# A nanobody against a Microbacterium endonuclease domain-containing protein

The target is an endonuclease domain-containing protein from Microbacterium, possibly a single domain of it: MSVLDALIHASECVDDVDFVAAVDSALHLQLLTRRDLDRLFSAVRPAKRLLRRLVNGRAESGTETIVRLLAIRLGFRVEVQKYIDGVGRVDLLLDGWLVVECDSKAHHSSWDEQREDRRRDQELAKRGYASYRALAEDILFHLDRVEAALRGYLLVGRKQLAGV

The starting binder is a nanobody, numbered sequentially along its chain: QVQLVESGGGLVQAGGSLRLSCAASGFTYTIPTMGWYRQAPGKEREFVAAISLILLSTYYADSVKGRFTISRDNAKNTVYLQMNSLKPEDTAVYYCAVRTGFFISRSERDYYWGQGTQVTVSS

In silico complex, binder last:
């Protein structure tokens, strides 16, 4: 079964979020071309064709796509792979102030990697960003935890707008 | 009804290998994500590995990366964990995990766990 055929089947068998995440992952892994994308959305039922607007070829992992779509549903404005001067590219920037990093693997990393993550968080904080690192296992098996964290940050944003 | 049956656990000396399997039944077709967690005595359950057919990706905890390999038989809805270069720290009950999809409106019934299989690695 080709990747294209598998994705056409998935459009009927899995939830819309998983489907969009699968398409983004296939594009990132170069298993699906842009021309294949046209073929895919021509082959899905009309009700699914609007999902093409949610596909983002800049997403670097399926877990990133899952968190992006969750954030959109929660009402965040989302920028993908945003460059922040002095920090580099971040996975997601929500409402212009909340950086979310979507680890593609569990971080039981070396002490050096943990130190680098903390310095990156300091640089973000110095520039007025909050940061949240979402674990791949939570995204995959405990998405309710990721949602709860994002809802907490949504409350933070609402308090700021209400004129603290 | 959904059932997850793990097998392949046992006692092995450090440096040895084991292959765990988990057969998932009660599902109709595509299971988006299958994986493994483990729990050592007195510790919290921790993630080990996952494979997603829909995301075309595998995920590993850093502590097992390079030593463990997750794979799947699509026709059987069966997930495997090949565990090489085993260490005493790998001693735990290993649990199969299945996520059936449906992210945003999910209930806890969308996550299924097996009963576990004991892996003991002696030094």
């Amino acid at each position: 079964m080709s990747v294209l055929d598998a994705l056409i089947h998935a459009s009927e068998c899995v939830d819309d979020v998983d489907f969009v995440a699968a398409v983004d992952s296939a594009l990132h892994l170069q298993l699906l071309t842009r021309r294949d994308l046209d073929r895919l959305f021509s082959a899905v039922r009309p009700a699914k064709r609007l999902l093409r607007r949610l596909v983002n070829g800049r997403a670097e992992s399926g877990t990133e796509t899952i968190v992006r779509l969750l954030a959109i549903r929660l009402g965040f404005r989302v920028e993908v792979q945003k460059y922040i001067d002095g920090v580099g590219r971040v996975d997601l920037l929500l409402d212009g102030w909340l950086v979310v990093e979507c680890d593609s693997k569990a971080h039981h990393s070396s002490w050096d990697e943990q130190r680098e993550d903390r310095r990156r968080d300091q640089e973000l904080a110095k520039r007025g960003y909050a940061s949240y690192r979402a674990l791949a296992e939570d995204i995959l098996f405990h998405l309710d935890r990721v949602e709860a964290a994002l809802r907490g940050y949504l409350l933070v944003g609402r308090k700021q707008l209400a004129g603290v | 009804q959904v059932q997850l049956v793990e097998s392949g656990g046992g006692l092995v000396q450090a440096g040895g290998s084991l292959r765990l399997s988990c057969a998932a039944s009660g599902f109709t077709y595509t299971i988006p994500t299958m994986g493994w967690y483990r729990q050592a005595p007195g510790k919290e359950r921790e993630f080990v590995a996952a494979i997603s057919l829909i995301l075309l990706s595998t995920y590993y905890a850093d502590s097992v990366k390079g030593r463990f390999t997750i794979s799947r038989d699509n026709a059987k809805n069966t997930v495997y964990l090949q565990m090489n270069s085993l260490k005493p720290e790998d001693t735990a009950v290993y649990y199969c995990a299945v996520r059936t999809g449906f992210f945003i409106s999910r209930s806890e019934r969308d996550y299924y766990w097996g009963q576990g299989t004991q892996v003991t690695v002696s030094s």

All structures and outcomes here are computed, so each verdict reflects a predicted interface and not a laboratory measurement.

## CDR3 and the surroundings of target Asp18 and Phe141

The interaction made by the p.Arg99Glu mutant is predicted to be far weaker than that of the parent sequence. In CDR3, Arg99 forms a salt bridge with target Asp18, hydrogen-bonds to the backbone of target Leu140 and rests against target Phe141. With glutamate, no reliable binding pose emerges. Repulsion from Asp18 is a plausible cause, and Arg99 stays.

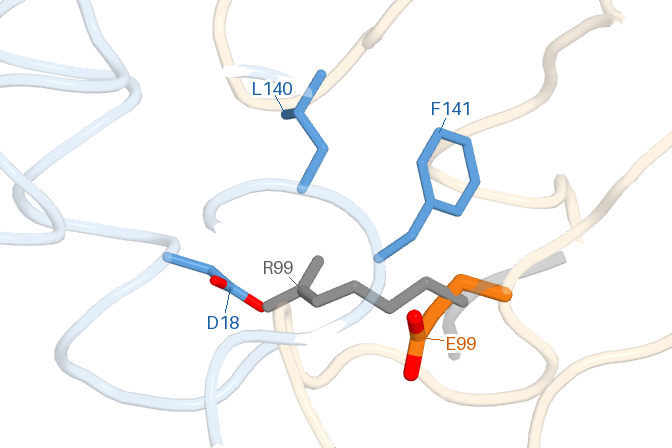
The p.Arg99Glu site, with the old side chain in gray, the new one in orange and target Asp18, Leu140 and Phe141 in blue. The close-ups each come from a single predicted structure, whose polar contacts are dashed; the text counts only contacts that most of the models share.

The double mutant p.Phe103Leu and p.Tyr111Leu is predicted to bind more tightly than the parent sequence. In CDR3, Phe103 lies against target Val17, Ile66 and Leu143. Leucine keeps Val17 and Ile66, touches target Asp18, and makes backbone hydrogen bonds to target Asp15 and Asp18. Further along the loop, Tyr111 leans on target Phe141, whereas Leu111 only grazes Phe141 and its neighbor His142. Binder Arg99 loses its salt bridge but gains a hydrogen bond to the Phe141 backbone. Smaller side chains may let the loop settle better, though neither mutation can be credited alone. Both are carried forward.

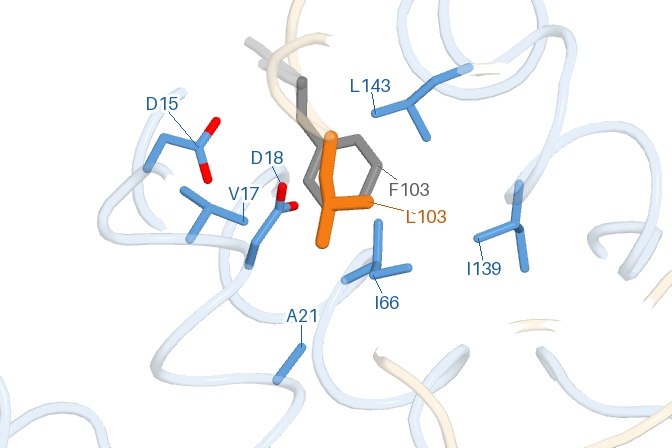
The p.Phe103Leu site among target Asp15, Val17, Asp18, Ile66 and Leu143.

For p.Leu103Ile, predicted binding stays about level. Isoleucine retains the backbone hydrogen bond to target Asp18 and the contact with target Ile66, but gives up target Asp15 and Val17. Contacts are also gained and lost in CDR2, so the β-branched isomer seems to be absorbed by small rearrangements. The parent sequence keeps Leu103.

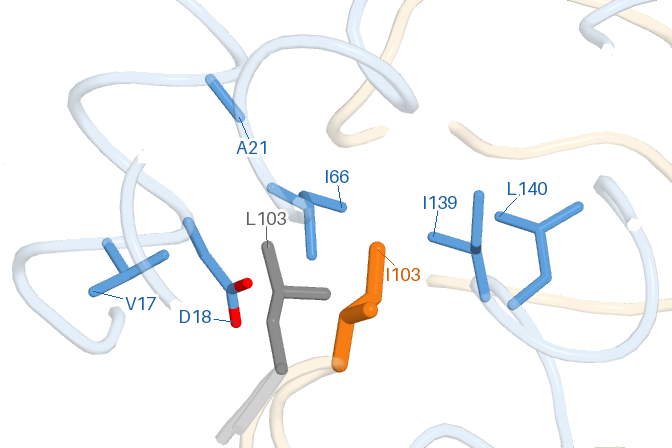
The p.Leu103Ile site with target Val17, Asp18, Ala21 and Ile66.

With p.Gly35Asp, the modelled interaction loses much of the strength of the parent sequence. Gly35, at the end of CDR1, sits just within reach of target Phe141, and the mutant cannot be placed on the target with confidence. A carboxylate here would probably crowd the aromatic ring and be costly to strip of water. Glycine is retained.

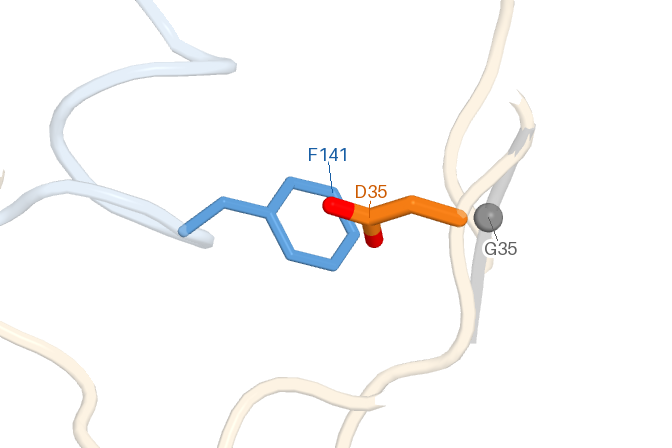
The p.Gly35Asp mutant laid onto the earlier design's pose, beside target Phe141.

## CDR3 and the patch around target Val17

The mutant combining p.Ile104Phe and p.Leu111Val is expected to bind about as tightly as the parent sequence. Binder Ile104 contacts target Val17, Leu70 and Arg73, and phenylalanine adds target Leu69. Binder Val111 sits against target Phe141, which leucine only brushed, while binder Leu56 leaves target Leu29. The extra hydrophobic contact brings no net benefit as a pair, and neither mutation is kept.

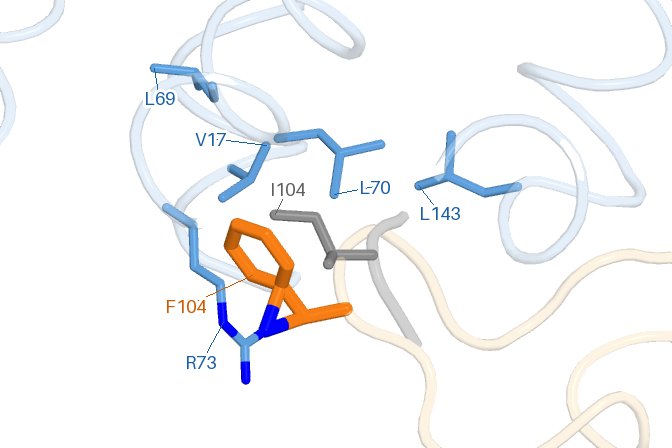
The p.Ile104Phe site with target Val17, Leu69, Leu70, Arg73 and Leu143.

The p.Leu103Lys mutation moves predicted binding in no clear direction. Lysine abandons leucine's contacts with target Val17, Asp18 and Ile66 and lies against target Asp15, without a salt bridge. Meanwhile binder Phe102 takes up target Val17 and Leu143. The loop appears able to cover this nonpolar patch with a neighboring residue, which would explain its tolerance. Leu103 remains in the parent sequence.

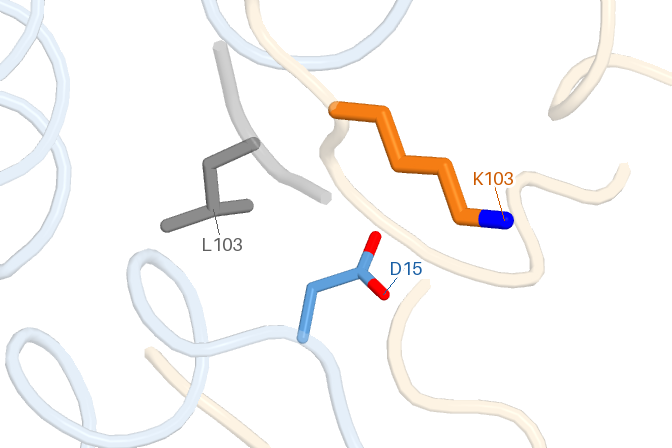
The p.Leu103Lys site near target Asp15, with the old binder laid onto the new pose.

## CDR1 and CDR2

The interaction made by the p.Pro32Val mutant gains predicted strength over the parent sequence. Pro32 in CDR1 has no steady contact, and valine only skims target Val14 and Asp18. Nearby, however, binder Thr30 now hydrogen-bonds to the backbone of target Cys13 and touches Val14, while binder Leu55 trades target Thr63 and Ile66 for Ala21. Removing proline's backbone constraint may let CDR1 approach the target more closely. Val32 joins the parent sequence.

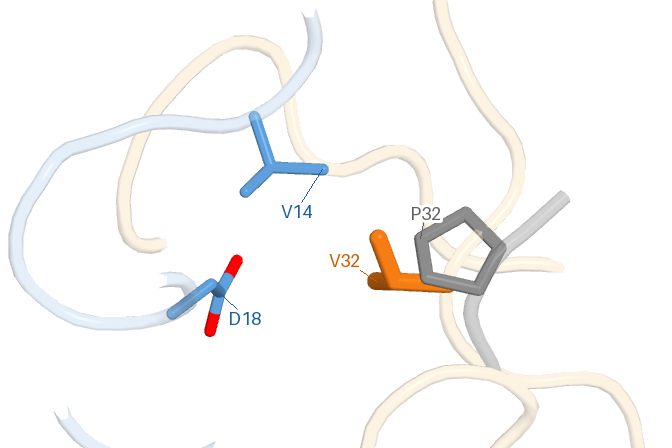
The p.Pro32Val site beside target Val14 and Asp18.

The double mutant p.Gly35Ala and p.Tyr59Arg is predicted to bind far less tightly than the parent sequence. Binder Gly35 borders target Phe141, and Tyr59 in CDR2 covers target Thr63, Ala136 and Leu140. The mutant has no dependable pose. An added methyl group could crowd Phe141, or a charge could be a poor match for the largely nonpolar surface beneath the tyrosine. The two effects cannot be separated, and both mutations are dropped.

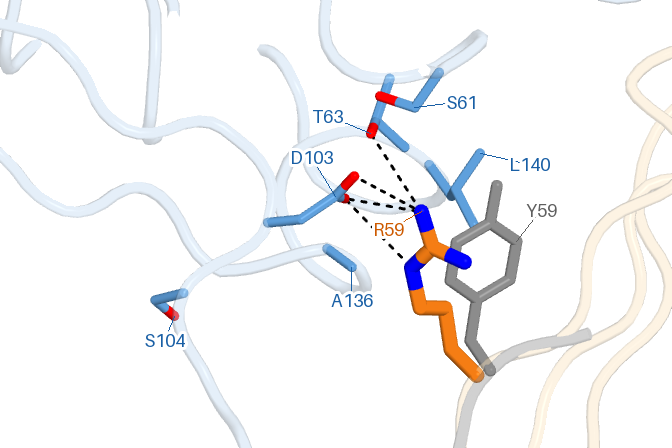
The p.Tyr59Arg site with target Ser61, Thr63, Asp103, Ser104, Ala136 and Leu140.

For p.Ala50Met, predicted binding falls steeply. Ala50 in CDR2 touches target Phe141, and methionine extends this contact to target Ala136, Glu137 and Leu140. Yet binder Phe47, in the framework, loses its own hold on Phe141. The longer side chain probably overfills the space around the ring, so that touching more residues yields a poorer fit. Alanine stays.

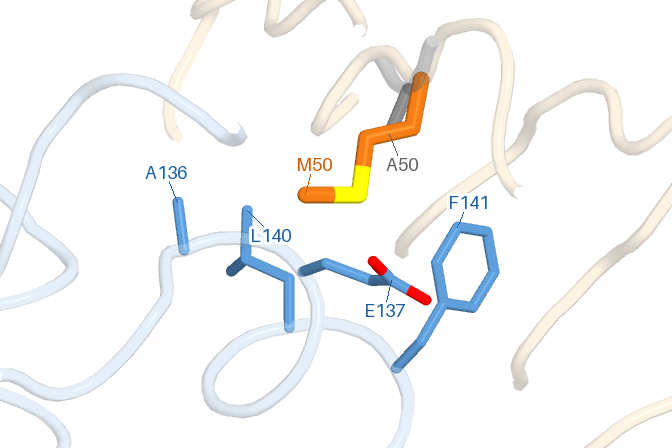
The p.Ala50Met site against target Ala136, Glu137, Leu140 and Phe141.

## The rim near target Asp144 and Ala22

The modelled interaction of the p.Glu108Asp mutant keeps roughly the strength of the parent sequence. Glu108 in CDR3 makes no persistent contact, while aspartate sits near the like charge of target Asp144. Any repulsion seems to matter little, perhaps because water screens it at the edge of the interface. The mutation is not adopted.

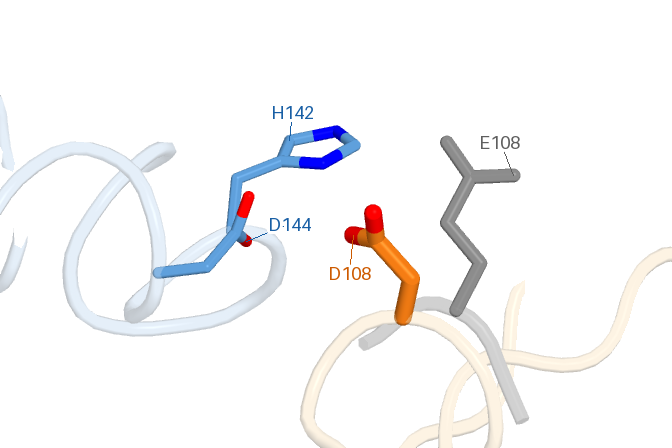
The p.Glu108Asp site near target His142 and Asp144.

The p.Ile54Leu mutant is expected to bind about as well as the parent sequence. Both isomers in this CDR2 position lie against target Asp18 and Ala22, suggesting that this helical surface is indifferent to where the side chain branches. Binder Phe102 gains contacts with target Asp18 and Ile66 without a net advantage, and Ile54 is retained.

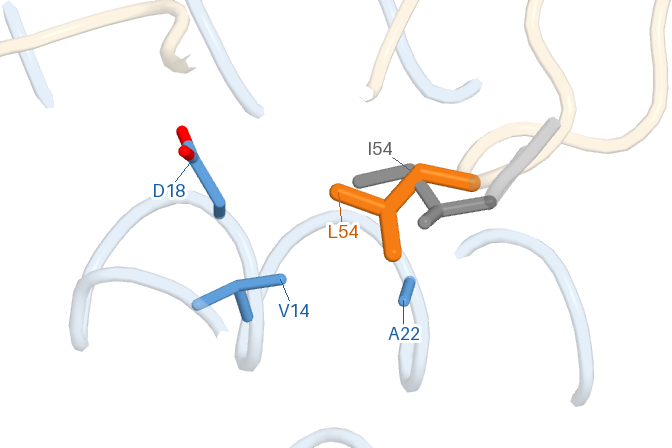
The p.Ile54Leu site with target Val14, Asp18 and Ala22.

## The lining around target Phe141 and the tip of CDR2

The p.Ala97Met mutation sends predicted binding sharply downward. At the base of CDR3, alanine and methionine both contact target Phe141. Elsewhere, binder Thr30 loses its hydrogen bond to target Cys13, and binder Leu55 no longer packs against target Ser25. These changes hardly explain so large a loss, although crowding of Phe141 is a reasonable inference. Ala97 stays.

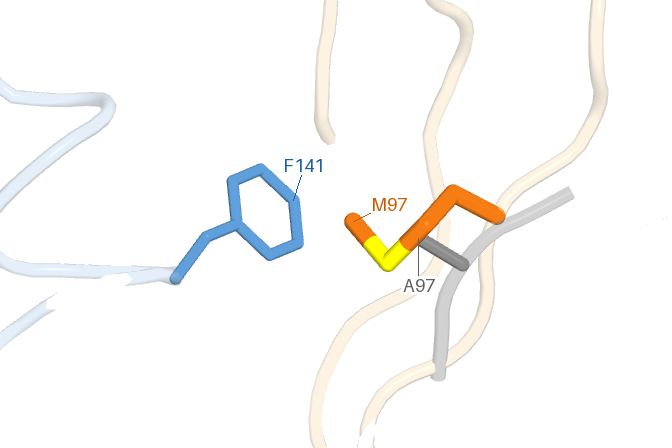
The p.Ala97Met site beside target Phe141.

The interaction made by the p.Leu55Arg mutant loses predicted strength against the parent sequence. Leu55 in CDR2 nestles against target Ala21, Ser25 and Gly62, with a backbone hydrogen bond to Ser25. Arginine instead forms a salt bridge with target Asp24 and hydrogen bonds to target His28, Thr65 and the Asn56 backbone. The pose shifts, pulling binder Thr30 from target Cys13 and Val14, and binder Ile54 from target Asp18. The new polar bonds apparently fail to repay that displacement, and leucine is kept.

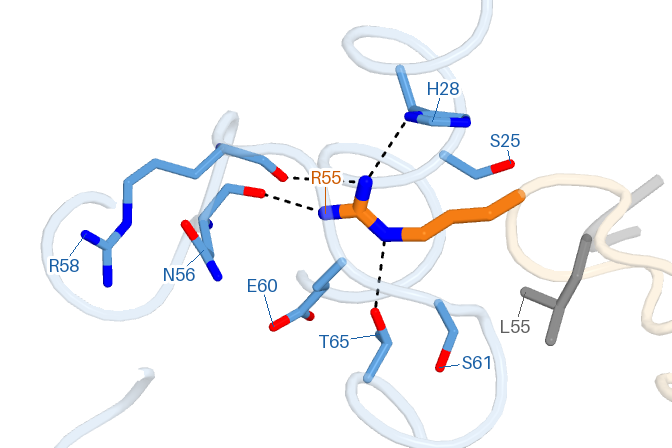
The p.Leu55Arg site among target Ser25, His28, Asn56, Glu60, Ser61 and Thr65.

The p.Arg99Tyr mutant is predicted to bind much more weakly than the parent sequence. In the current parent, binder Arg99 again pairs with target Asp18, alongside its hydrogen bond to the target Leu140 backbone and its contact with target Phe141. Tyrosine preserves only the last of these. The missing positive charge, the rigid bulk of the ring, or both may be responsible, and the mutation is discarded.

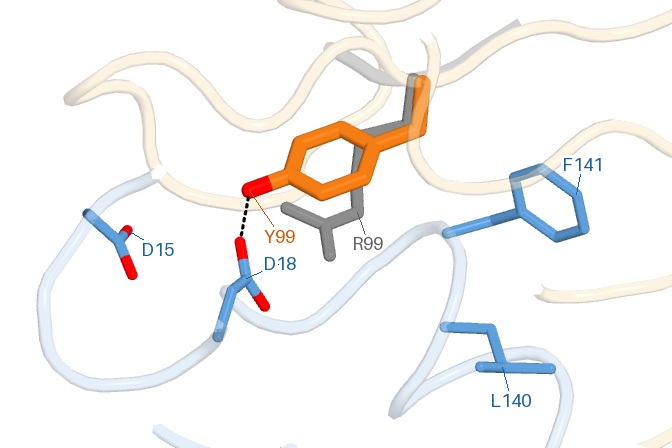
The p.Arg99Tyr site with target Asp15, Asp18, Leu140 and Phe141.

For p.Arg99Lys, predicted binding rises. Like tyrosine, lysine keeps only the contact with target Phe141, so arginine's salt bridge and hydrogen bond are evidently dispensable. Elsewhere, binder Leu55 leaves target Ser25 and regains target Ile66, and binder Leu56 returns to target Leu29. Taken with glutamate and tyrosine, the result suggests that position 99 suits a flexible, positive side chain near the acidic target surface. Its local contacts do not explain why lysine surpasses arginine. Lys99 enters the parent sequence.

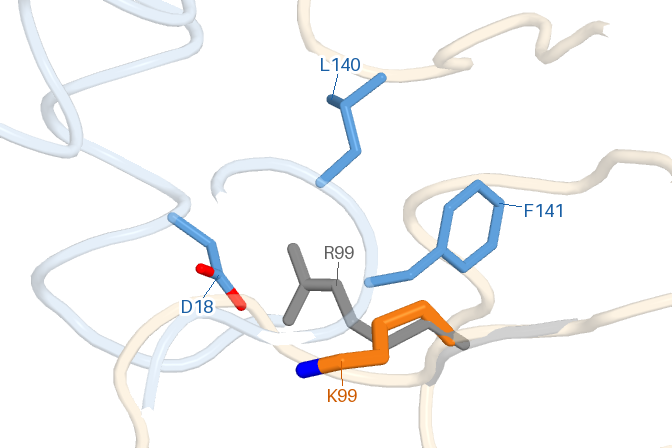
The p.Arg99Lys site with target Asp18, Leu140 and Phe141.

With p.Thr33Val, the computed interaction is about as strong as that of the parent sequence. Threonine and valine have similar shapes, and both meet target Phe141 from CDR1. The hydroxyl group therefore seems to contribute little. Thr33 is retained.

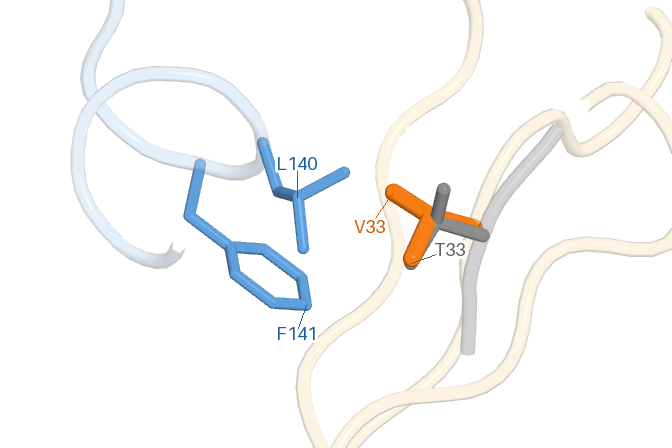
The p.Thr33Val site beside target Leu140 and Phe141.

## The interface as a whole

The best design carries p.Pro32Val, p.Arg99Lys, p.Phe103Leu and p.Tyr111Leu. Its interface is modelled with confidence, and its predicted binding is far better than that of the starting nanobody.

Its sequence is: QVQLVESGGGLVQAGGSLRLSCAASGFTYTIVTMGWYRQAPGKEREFVAAISLILLSTYYADSVKGRFTISRDNAKNTVYLQMNSLKPEDTAVYYCAVKTGFLISRSERDLYWGQGTQVTVSS

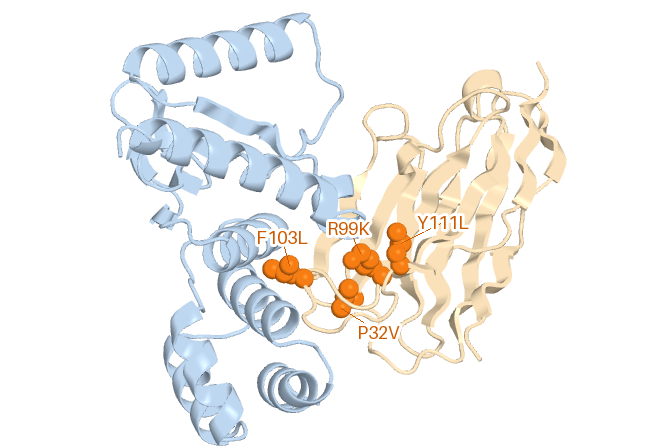
The whole final complex, with the target in pale blue, the binder in pale orange and side chains that differ from the start as orange spheres.

The predictions favor, above all, a close-fitting pocket for target Phe141, lined by binder Thr33, Tyr37, Phe47, Ala50, Ala97 and Lys99. Positions 50 and 97 are best left small, since methionine at either is heavily penalized, while position 33 accepts threonine or valine. Position 99 favors a flexible cation, lysine over arginine, and disfavors glutamate and tyrosine. Gly35 and the aromatic Tyr59 are safest unchanged: aspartate at 35 fares badly alone, whereas alanine at 35 and arginine at 59 are implicated only together.

Around this pocket, the predictions favor mostly nonpolar contact. Valine at binder position 32 is preferred to proline, possibly because it lets Thr30 reach target Cys13 and Val14. In CDR2, position 54 takes isoleucine or leucine, and position 55 does better with leucine than with arginine.

The middle of CDR3 is more adaptable. In the final model, binder Phe102 covers target Ile66 and Leu140, binder Leu103 meets target Val17, Leu70, Arg73 and Leu143, and binder Ile104 and Arg106 engage target Asp15, the arginine through a salt bridge. The predictions leave room for variation in this stretch, but weigh against added bulk or negative charge around target Phe141.